Student: A lone tryptophan stands out in this binding site, which is built mostly from strands of an oxysterol-binding protein from Hyphomicrobiales.

The target sequence is: MRKLILSLALLGLAAVPATAQSIGGTYTVAGTNFDGSSYGGEATITLTSETTCTIHWETGGSSSDGICMRNDNAFSAGYAMGKEIGLVVYKVEKDGSLHGLWTIAGKDGNGTEVLTPKK

The starting design, a three-helix minibinder of 81 residues, is: NEEEVEERIRFLRDLRNELKQDGVKMAREMGIDDPEFVRQAFKALDQVVEAVEKALREAEKKGGGDDDEDLAAALAKLAAQ

Here is the predicted structure of the unmutated complex.
């Protein structure tokens, strides 16, 4: 019967999806603007349920706030930055980083963002 | 006021539709070869757009709907629910 317990532990490690893998916390931000110029800063993700969150950015000398929805490794947010509204899609990577593309309503183009977990 | 809110919602919906139209292309740029990721991201995106529309309408009802401070406050309030 000890073999059954070991099998459950191995199955648990191999079979468990990483959907709830720790995206809450603080991140270092490295991003690019529409014109390819770089910006940096910090972001904080606060979990509000298994699939919902808020996110706050302090980037490029300004702040933005958003609400987010998560489905597995996909993580989408809508945000406000002054009078502007934008959307961002992130992929949650195995190392815990988030790689995203963001847009602003009424403007052509996109920027990018990489969020790297802070300890 | 009401006209500005509806215009912002229209822009937001157009932005979502553009992301969805280009979503396979965007996923490839991100190095993602997973159609399920794209499907899940768009589902999340639809839910987010609905939440932001609600926040914009709530901000307009408070009598200040064009102010960026009102929008940020409305998003924070919605997120706390």
């Amino acid at each position: 019967m000890r073999k059954l317990i070991l099998s459950l532990a191995l199955l648990g490690l191999a079979a468990v999806p990483a959907t709830a893998q720790s995206i809450g916390g603080t991140y270092t931000v490295a991003g690019t603007n529409f014109d390819g110029s770089s910006y940096g800063g910090e972001a904080t993700i606060t979990l509000t349920s298994e699939t919902t969150c808020t996110i706050h950015w302090e980037t490029g000398g300004s702040s933005s706030d958003g609400i987010c929805m998560r489905n597995d490794n996909a993580f989408s947010a809508g945000y406000a930055m002054g009078k502007e509204i934008g959307l961002v899609v992130y992929k949650v990577e195995k190392d815990g980083s988030l790689h995203g593309l963001w847009t602003i309503a009424g403007k052509d183009g996109n920027g990018t963002e990489v969020l790297t977990p802070k300890k | 006021n009401e006209e500005e809110v509806e215009e912002r919602i229209r822009f937001l919906r157009d932005l979502r539709n553009e992301l969805k139209q280009d979503g396979v292309k965007m996923a490839r740029e991100m190095g993602i070869d997973d159609p399920e990721f794209v499907r899940q991201a768009f589902k999340a995106l639809d839910q987010v757009v609905e939440a932001v529309e609600k926040a914009l309408r709530e901000a307009e009802k408070k009598g200040g709907g064009d102010d960026d401070e009102d929008l940020a406050a409305a998003l924070a309030k919605l997120a706390a629910q």

How should I read the results of changing the binder?

Tutor: Every structure and every shift in binding here is a prediction, with no measurement behind it. Each candidate is made from the running best and compared with it.

Student: The binder's Ala44, in helix 2, rests against target Met69. Is binding lost with Ala44Asn?

Tutor: No, predicted binding is gained, and the change is carried forward. Asn44 touches target Met69 and Arg70 and hydrogen-bonds to the backbone of Met69 and Ala74. Its amide probably helps by satisfying polar groups that a methyl cannot.

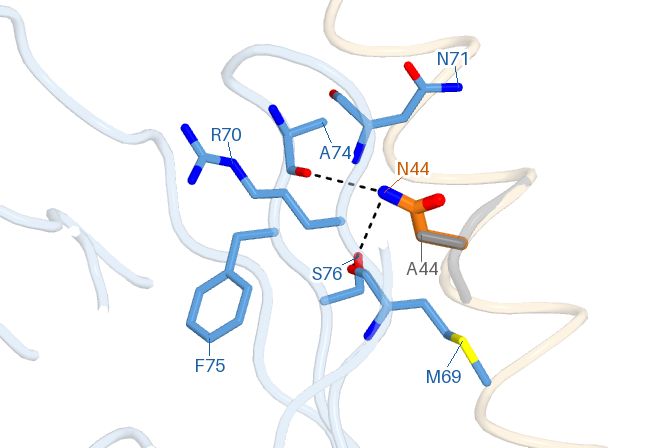
Ala44Asn near target Met69, Arg70 and Ala74, with the old side chain gray, the new one orange and target residues blue. Dashes in these pictures mark polar contacts in a single prediction; a bond that most other predictions lack is treated as absent in the text.

Student: Nearby, binder Gln40 touches target Asn71. Does Gln40Ser, with Asn44Asp replacing that new amide, tighten or loosen the modelled complex?

Tutor: It loosens it greatly, leaving no reliable placement. Aspartate's side chain cannot donate hydrogen bonds, which may matter, but the serine could share the blame.

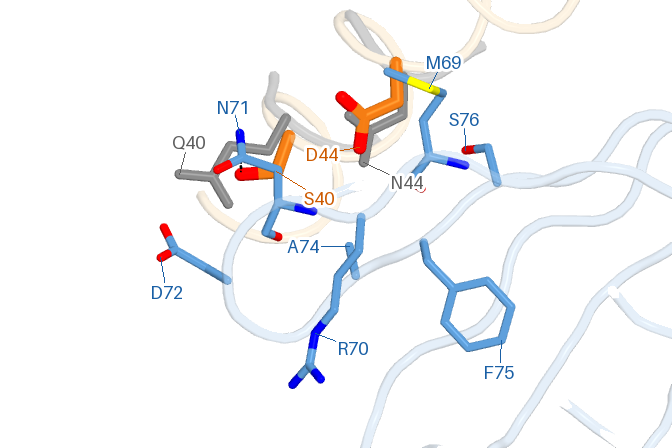
Asn44Asp and Gln40Ser near target Met69, Asn71 and Ala74.

Student: Gln40Leu alters the same Asn71 contact, and Leu71Val shortens a helix 3 residue lying against target Ala80. Which way does binding move?

Tutor: Neither way appreciably, in the prediction. Leu40 still meets target Asn71, while Val71 only grazes target Ala80 and Ile85. Neither original side chain seems essential.

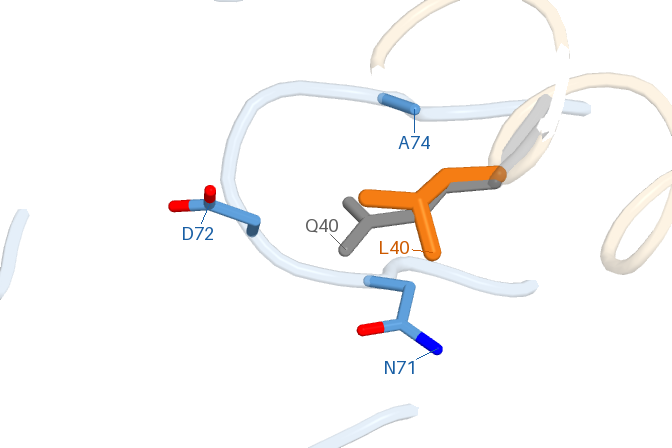
Gln40Leu beside target Asn71, Asp72 and Ala74.

Student: Leu56 in helix 2 contacts target Ile85. Does Leu56Ile gain or lose affinity?

Tutor: Neither; predicted affinity is about conserved. Isoleucine, equally large and nonpolar, keeps that contact.

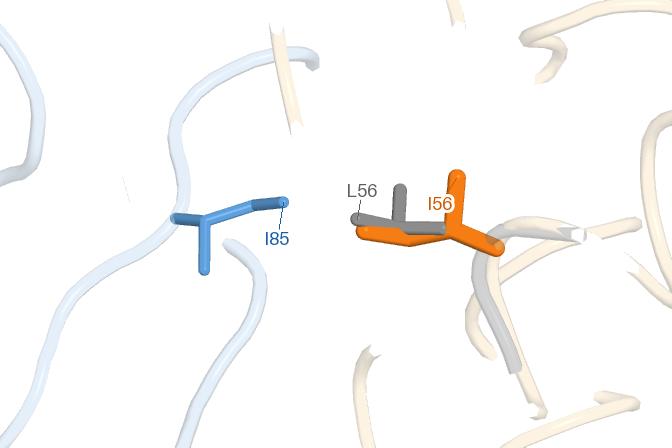
Leu56Ile beside target Ile85.

Student: Ala51 in helix 2 and Leu75 in helix 3 both meet target Ile67. Is binding lost with Ala51Met and Leu75Ile?

Tutor: No, it's roughly preserved in the model. Both still meet Ile67, and Ile75 also reaches target Gly66, without evident benefit.

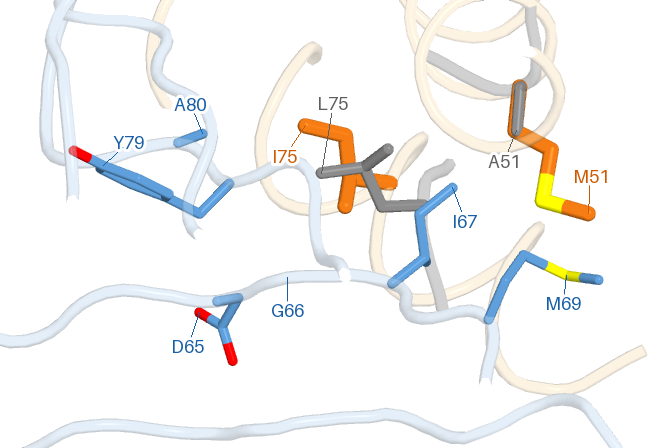
Leu75Ile and Ala51Met around target Gly66 and Ile67.

Student: Phe37 in helix 2 lies against target Asn73, Ala74, Val89, Tyr90 and Lys91. Does Phe37Pro tighten or loosen the modelled complex?

Tutor: It loosens it severely, and no dependable bound arrangement emerges. Proline removes a broad aromatic surface and may also disturb the helix.

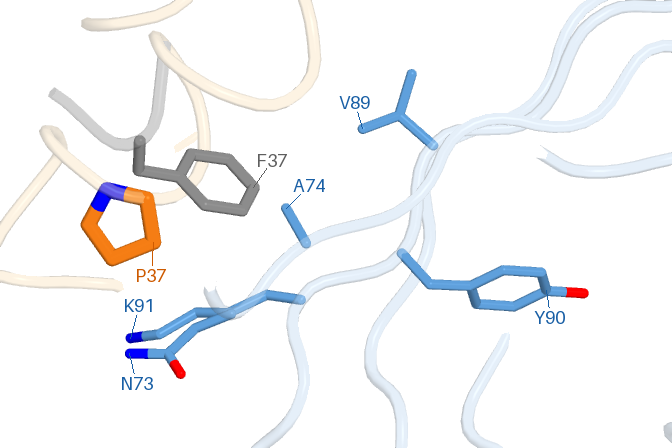
Phe37Pro among target Asn73, Ala74, Val89, Tyr90 and Lys91.

Student: The backbone of Ala41, in helix 2, hydrogen-bonds to target Ser76. In which direction does Ala41Met move binding?

Tutor: No real shift is predicted. Met41 reaches target Val89, but binder Phe37 loses touch with Val89 and Tyr90, so the effects may cancel.

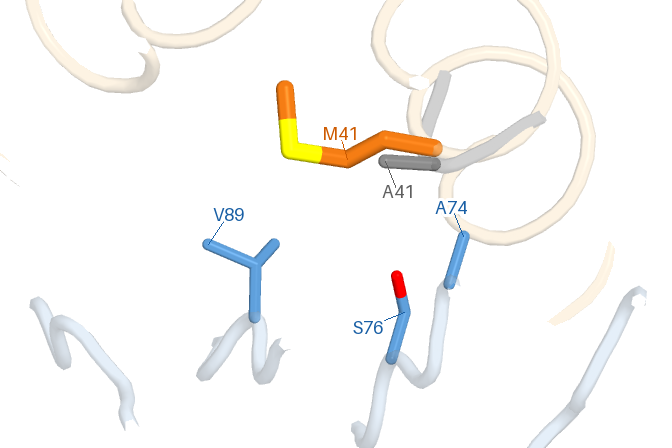
Ala41Met near target Ala74, Ser76 and Val89.

Student: Back at the alanine touching target Ile67, does Ala51Leu gain or lose affinity?

Tutor: It gains predicted affinity and joins Asn44 in the running best. Leu51 touches the same Ile67. Its shape may suit that nonpolar spot, but the contacts don't explain why the methionine candidate brought no gain.

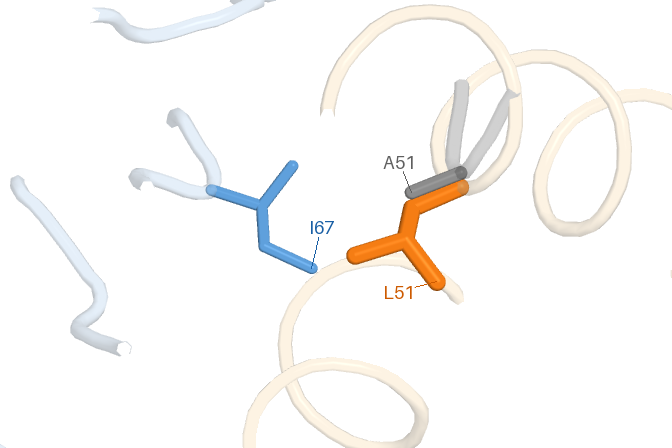
Ala51Leu beside target Ile67.

Student: Asp22 in helix 1 has no lasting contact with the target. Is binding lost with Asp22Ile?

Tutor: Yes, predicted binding declines sharply. Ile22 finds no stable partner either. Other helix 1 contacts shift, with binder Arg8 leaving target Ile85, but they don't clearly explain so large a drop.

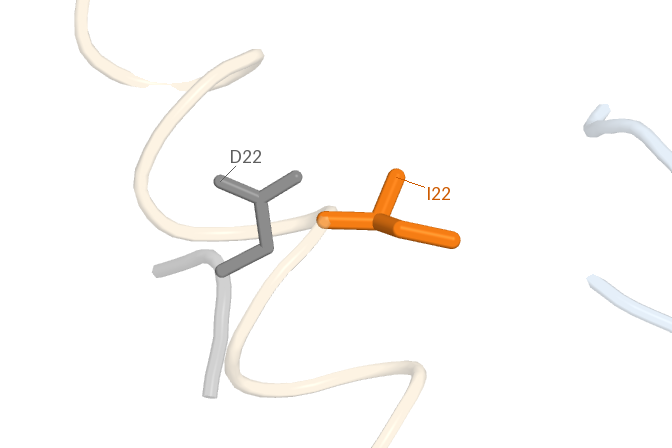
Asp22Ile, with no target residue near enough to draw.

Student: Consider Gln40Asn, Val48Tyr, Val49Ile and Ala79Asn together. In helix 2, Gln40 hydrogen-bonds to target Asn71, Val48 sits against target Cys68, Met69 and Ala77, and Val49 meets target Leu87. Ala79 in helix 3 contacts target Thr48 and Ile67. Is the modelled complex tighter or looser?

Tutor: Much looser, with no trustworthy placement. Tyrosine may be too bulky for the valine's space, though no single change is isolated.

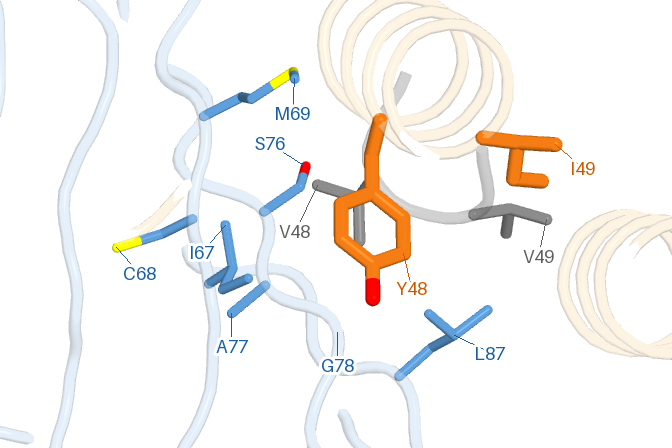
Val48Tyr and Val49Ile near target Cys68, Met69, Ala77 and Leu87.

Student: Leu15 in helix 1 touches target Leu87, Thr103, Ile104 and Ala105. Which way does binding go when Leu15Ala accompanies Asp22Ile, at that unengaged aspartate?

Tutor: Upward: predicted binding improves greatly, and both changes are kept. Ala15 retains only target Ala105, Ile22 reaches target Asn110, and binder Leu19 gains target Val88, Leu101 and Trp102, the site's tryptophan. The smaller residue probably lets helix 1 settle differently. Since Asp22Ile alone fares badly, its effect depends on context; Leu15Ala alone is untested.

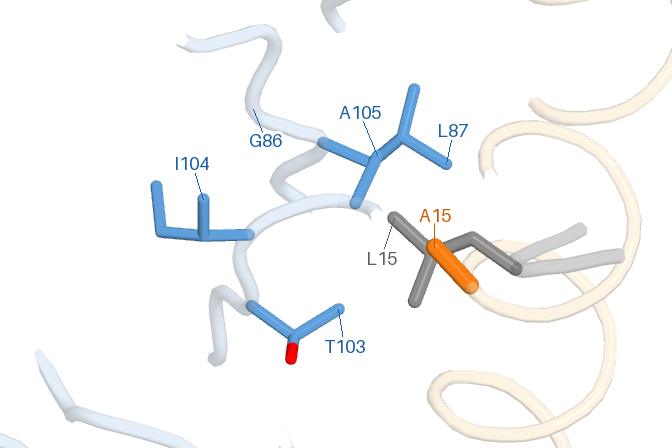
Leu15Ala near target Leu87, Thr103, Ile104 and Ala105.

Student: Glu18 in helix 1 lies near the like-charged target Asp108, and Asp68 in helix 3 touches target Gly82 and Lys83. Does Glu18Arg with Asp68Glu gain or lose affinity?

Tutor: Neither; computed affinity stays about level. Arg18 hydrogen-bonds to target Thr103 and the backbone of Ile104 and Lys107, while Glu68 disengages. One change may offset the other.

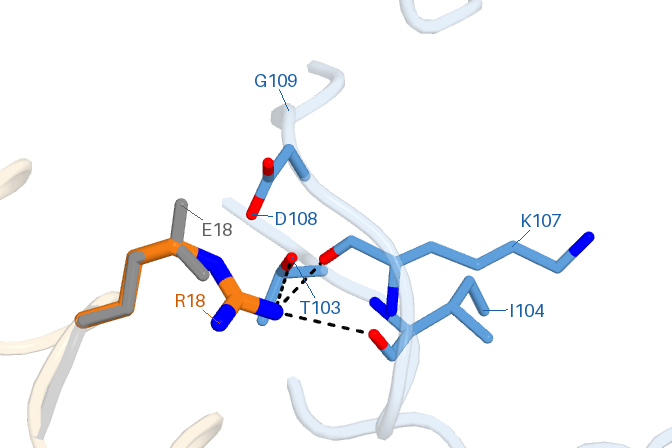
Glu18Arg near target Thr103, Ile104, Lys107 and Asp108.

Student: Binder Leu19 now nestles among target Leu87, Val88, Val89, Leu101, Trp102 and Thr103. Is binding lost with Leu19Phe?

Tutor: Yes, it declines in the model. Phe19 keeps those neighbours, but binder Gln40 loses target Ala74 and binder Leu45 loses target Val89. Perhaps the larger ring nudges helix 2 away.

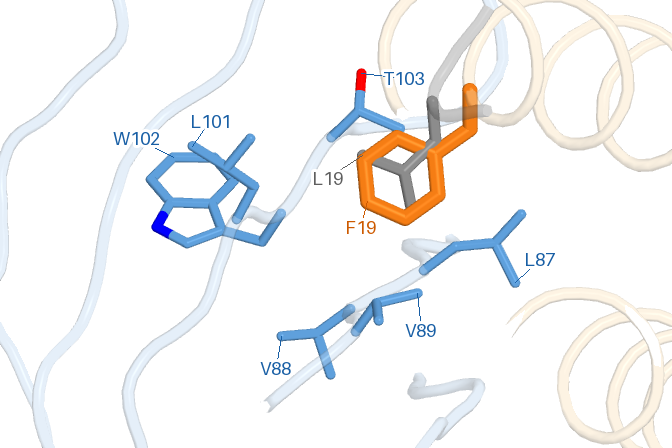
Leu19Phe among target Leu87, Val89, Leu101 and Trp102.

Student: Arg8 in helix 1 hydrogen-bonds to the backbone of target Lys83. Does Arg8Glu, with Leu19Asp, Phe37Ile and Val48Lys at the nonpolar contacts already described, tighten or loosen the modelled complex?

Tutor: It loosens it drastically, and the binder's position becomes uncertain. Burying charges at binder positions 19 and 48 is probably costly, although any of these changes could contribute.

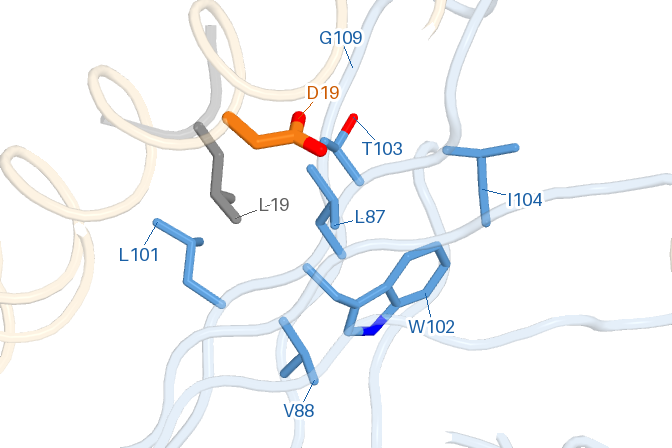
Leu19Asp, laid onto the earlier design's pose, near target Leu87, Leu101 and Trp102.

Student: In helix 1, Gly23 grazes target Leu101 and Met26 rests on it, while Ala27 and the following loop's Ile32 lack steady partners. Which way do Gly23Val, Met26Val, Ala27Gly and Ile32Met together move binding?

Tutor: Upward in the prediction, and all are carried forward. Val23 meets target Val89, Val26 keeps Leu101, and Gly27 brushes it. Met32 spreads across target Tyr90, Lys91, Gly100 and Leu101, and the backbone of binder Gly31 hydrogen-bonds to Lys91. Fuller coverage of this patch probably helps, but the credit belongs to the group.

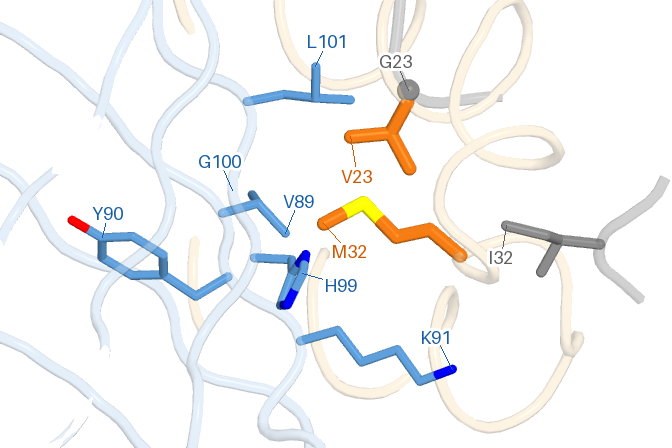
Ile32Met and Gly23Val, with the old binder laid onto the new pose, near target Val89, Tyr90, Lys91 and Leu101.

Student: Binder Phe37 still reaches target Tyr90 and Lys91, and binder Leu45 touches target Ser76 and Leu87. Is affinity gained or lost with Phe37Arg and Leu45Ile, plus Leu56Val at target Ile85 and Asp68Glu at target Gly82 and Lys83?

Tutor: A great deal of predicted affinity is lost. Arg37 puts a positive charge beside target Lys91 and gives up the ring's other contacts, a plausible cause. However, Ile45 also shifts to target Val89, Val56 hardly reaches Ile85, and Glu68 holds only Gly82.

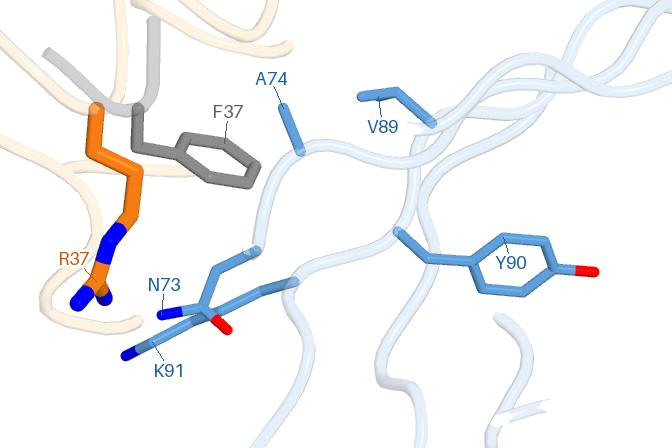
Phe37Arg near target Asn73, Tyr90 and Lys91.

Student: Binder Leu19 sits by target Trp102, and binder Asn44 now hydrogen-bonds to target Asn71 and the Ala74 backbone. Is binding lost with Leu19Trp and Asn44Lys?

Tutor: Yes, predicted binding falls steeply. Trp19 reaches target Thr103 and Asn110 but leaves Val88 and Val89, while Lys44 touches target Met69, Arg70 and Asn71 without hydrogen bonds. Excess bulk and lost bonds may both count.

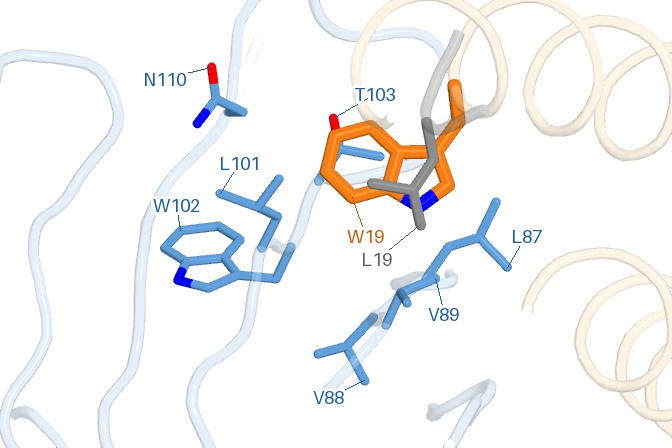
Leu19Trp near target Leu87, Leu101, Trp102 and Asn110.

Student: Ala59 in helix 2 makes no consistent target contact. Does Ala59Leu tighten or loosen the modelled complex?

Tutor: Neither; it is essentially unchanged. Leucine also finds no partner, apparently lying too far away.

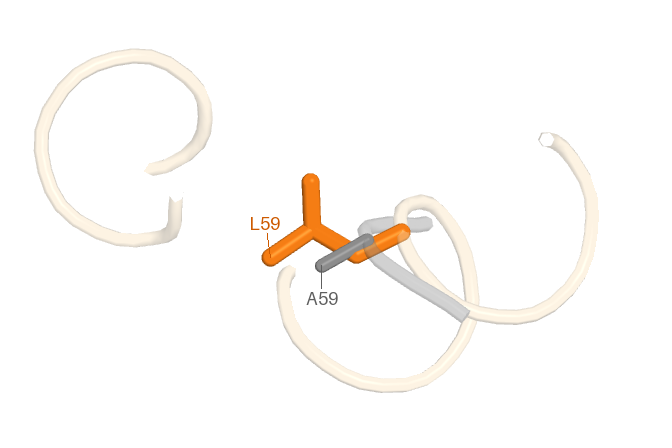
Ala59Leu, with no target residue close enough to show.

Student: Arg8Lys and Asp68Leu alter residues touching target Lys83, Leu19Met the one by target Trp102, and Phe37Asn the ring by target Tyr90. Together, which way do they move binding?

Tutor: Downward: predicted binding deteriorates greatly. Lys8 trades its hydrogen bond for contact with target Ile85, Met19 loses target Leu87 and Val88, and Asn37 only skims target Asn73, Ala74 and Lys91. Leu68 keeps the aspartate's neighbours. Losing the ring is a likely contributor, though it isn't isolated here.

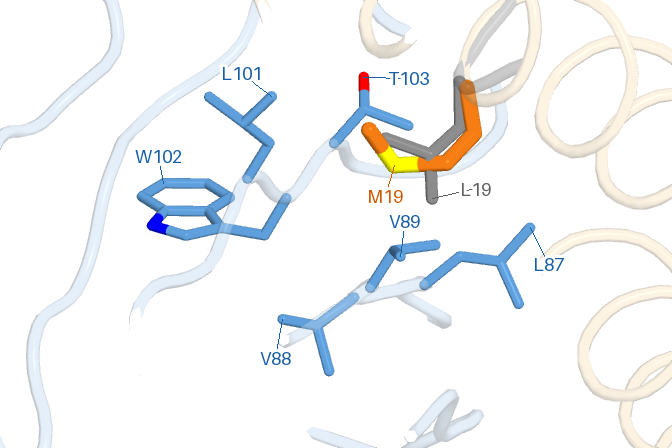
Leu19Met among target Leu87, Val88, Val89, Leu101 and Trp102.

Student: Which design comes out best overall?

Tutor: The one carrying Leu15Ala, Asp22Ile, Gly23Val, Met26Val, Ala27Gly, Ile32Met, Ala44Asn and Ala51Leu. It is predicted to bind far better than the start, with a confidently modelled interface.

Its sequence is: NEEEVEERIRFLRDARNELKQIVVKVGREMGMDDPEFVRQAFKNLDQVVELVEKALREAEKKGGGDDDEDLAAALAKLAAQ

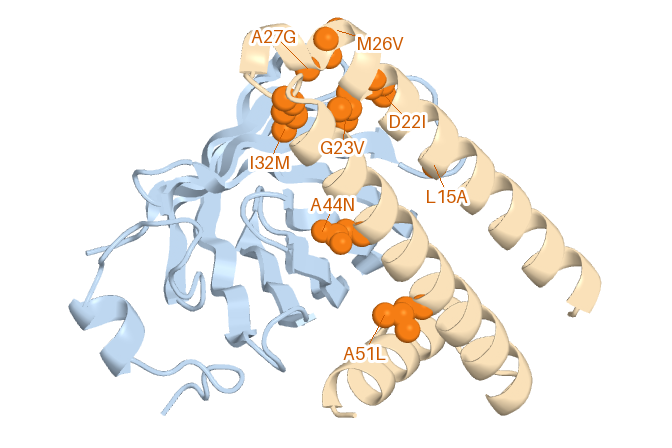
The whole final complex, with the target pale blue, the binder pale orange and side chains that differ from the start as orange spheres.

Student: So what does this target want from a binder?

Tutor: The predictions favor well-fitted nonpolar side chains over the target's strands, especially Leu87, Val89, Leu101 and Trp102. On the binder, that means leucine at 19, a small alanine at 15 paired with isoleucine at 22, and Val23, Val26, Gly27 and Met32 as a group.

In helix 2, they favor the aromatic Phe37 against target Tyr90 and Lys91, and a neutral amide at 44 that hydrogen-bonds to the target backbone. Leucine is favored at 51, although it isn't among the final model's contacts. Binder Leu45, Val48 and Val49 supply further nonpolar contact, but their separate importance is untested.

The predictions argue against a larger ring at 19, proline at 37, and isoleucine at 22 while Leu15 remains. Less certainly, because those changes come in groups, they also discourage other replacements of Phe37, charges at 19, 44 or 48, and extra bulk at 48.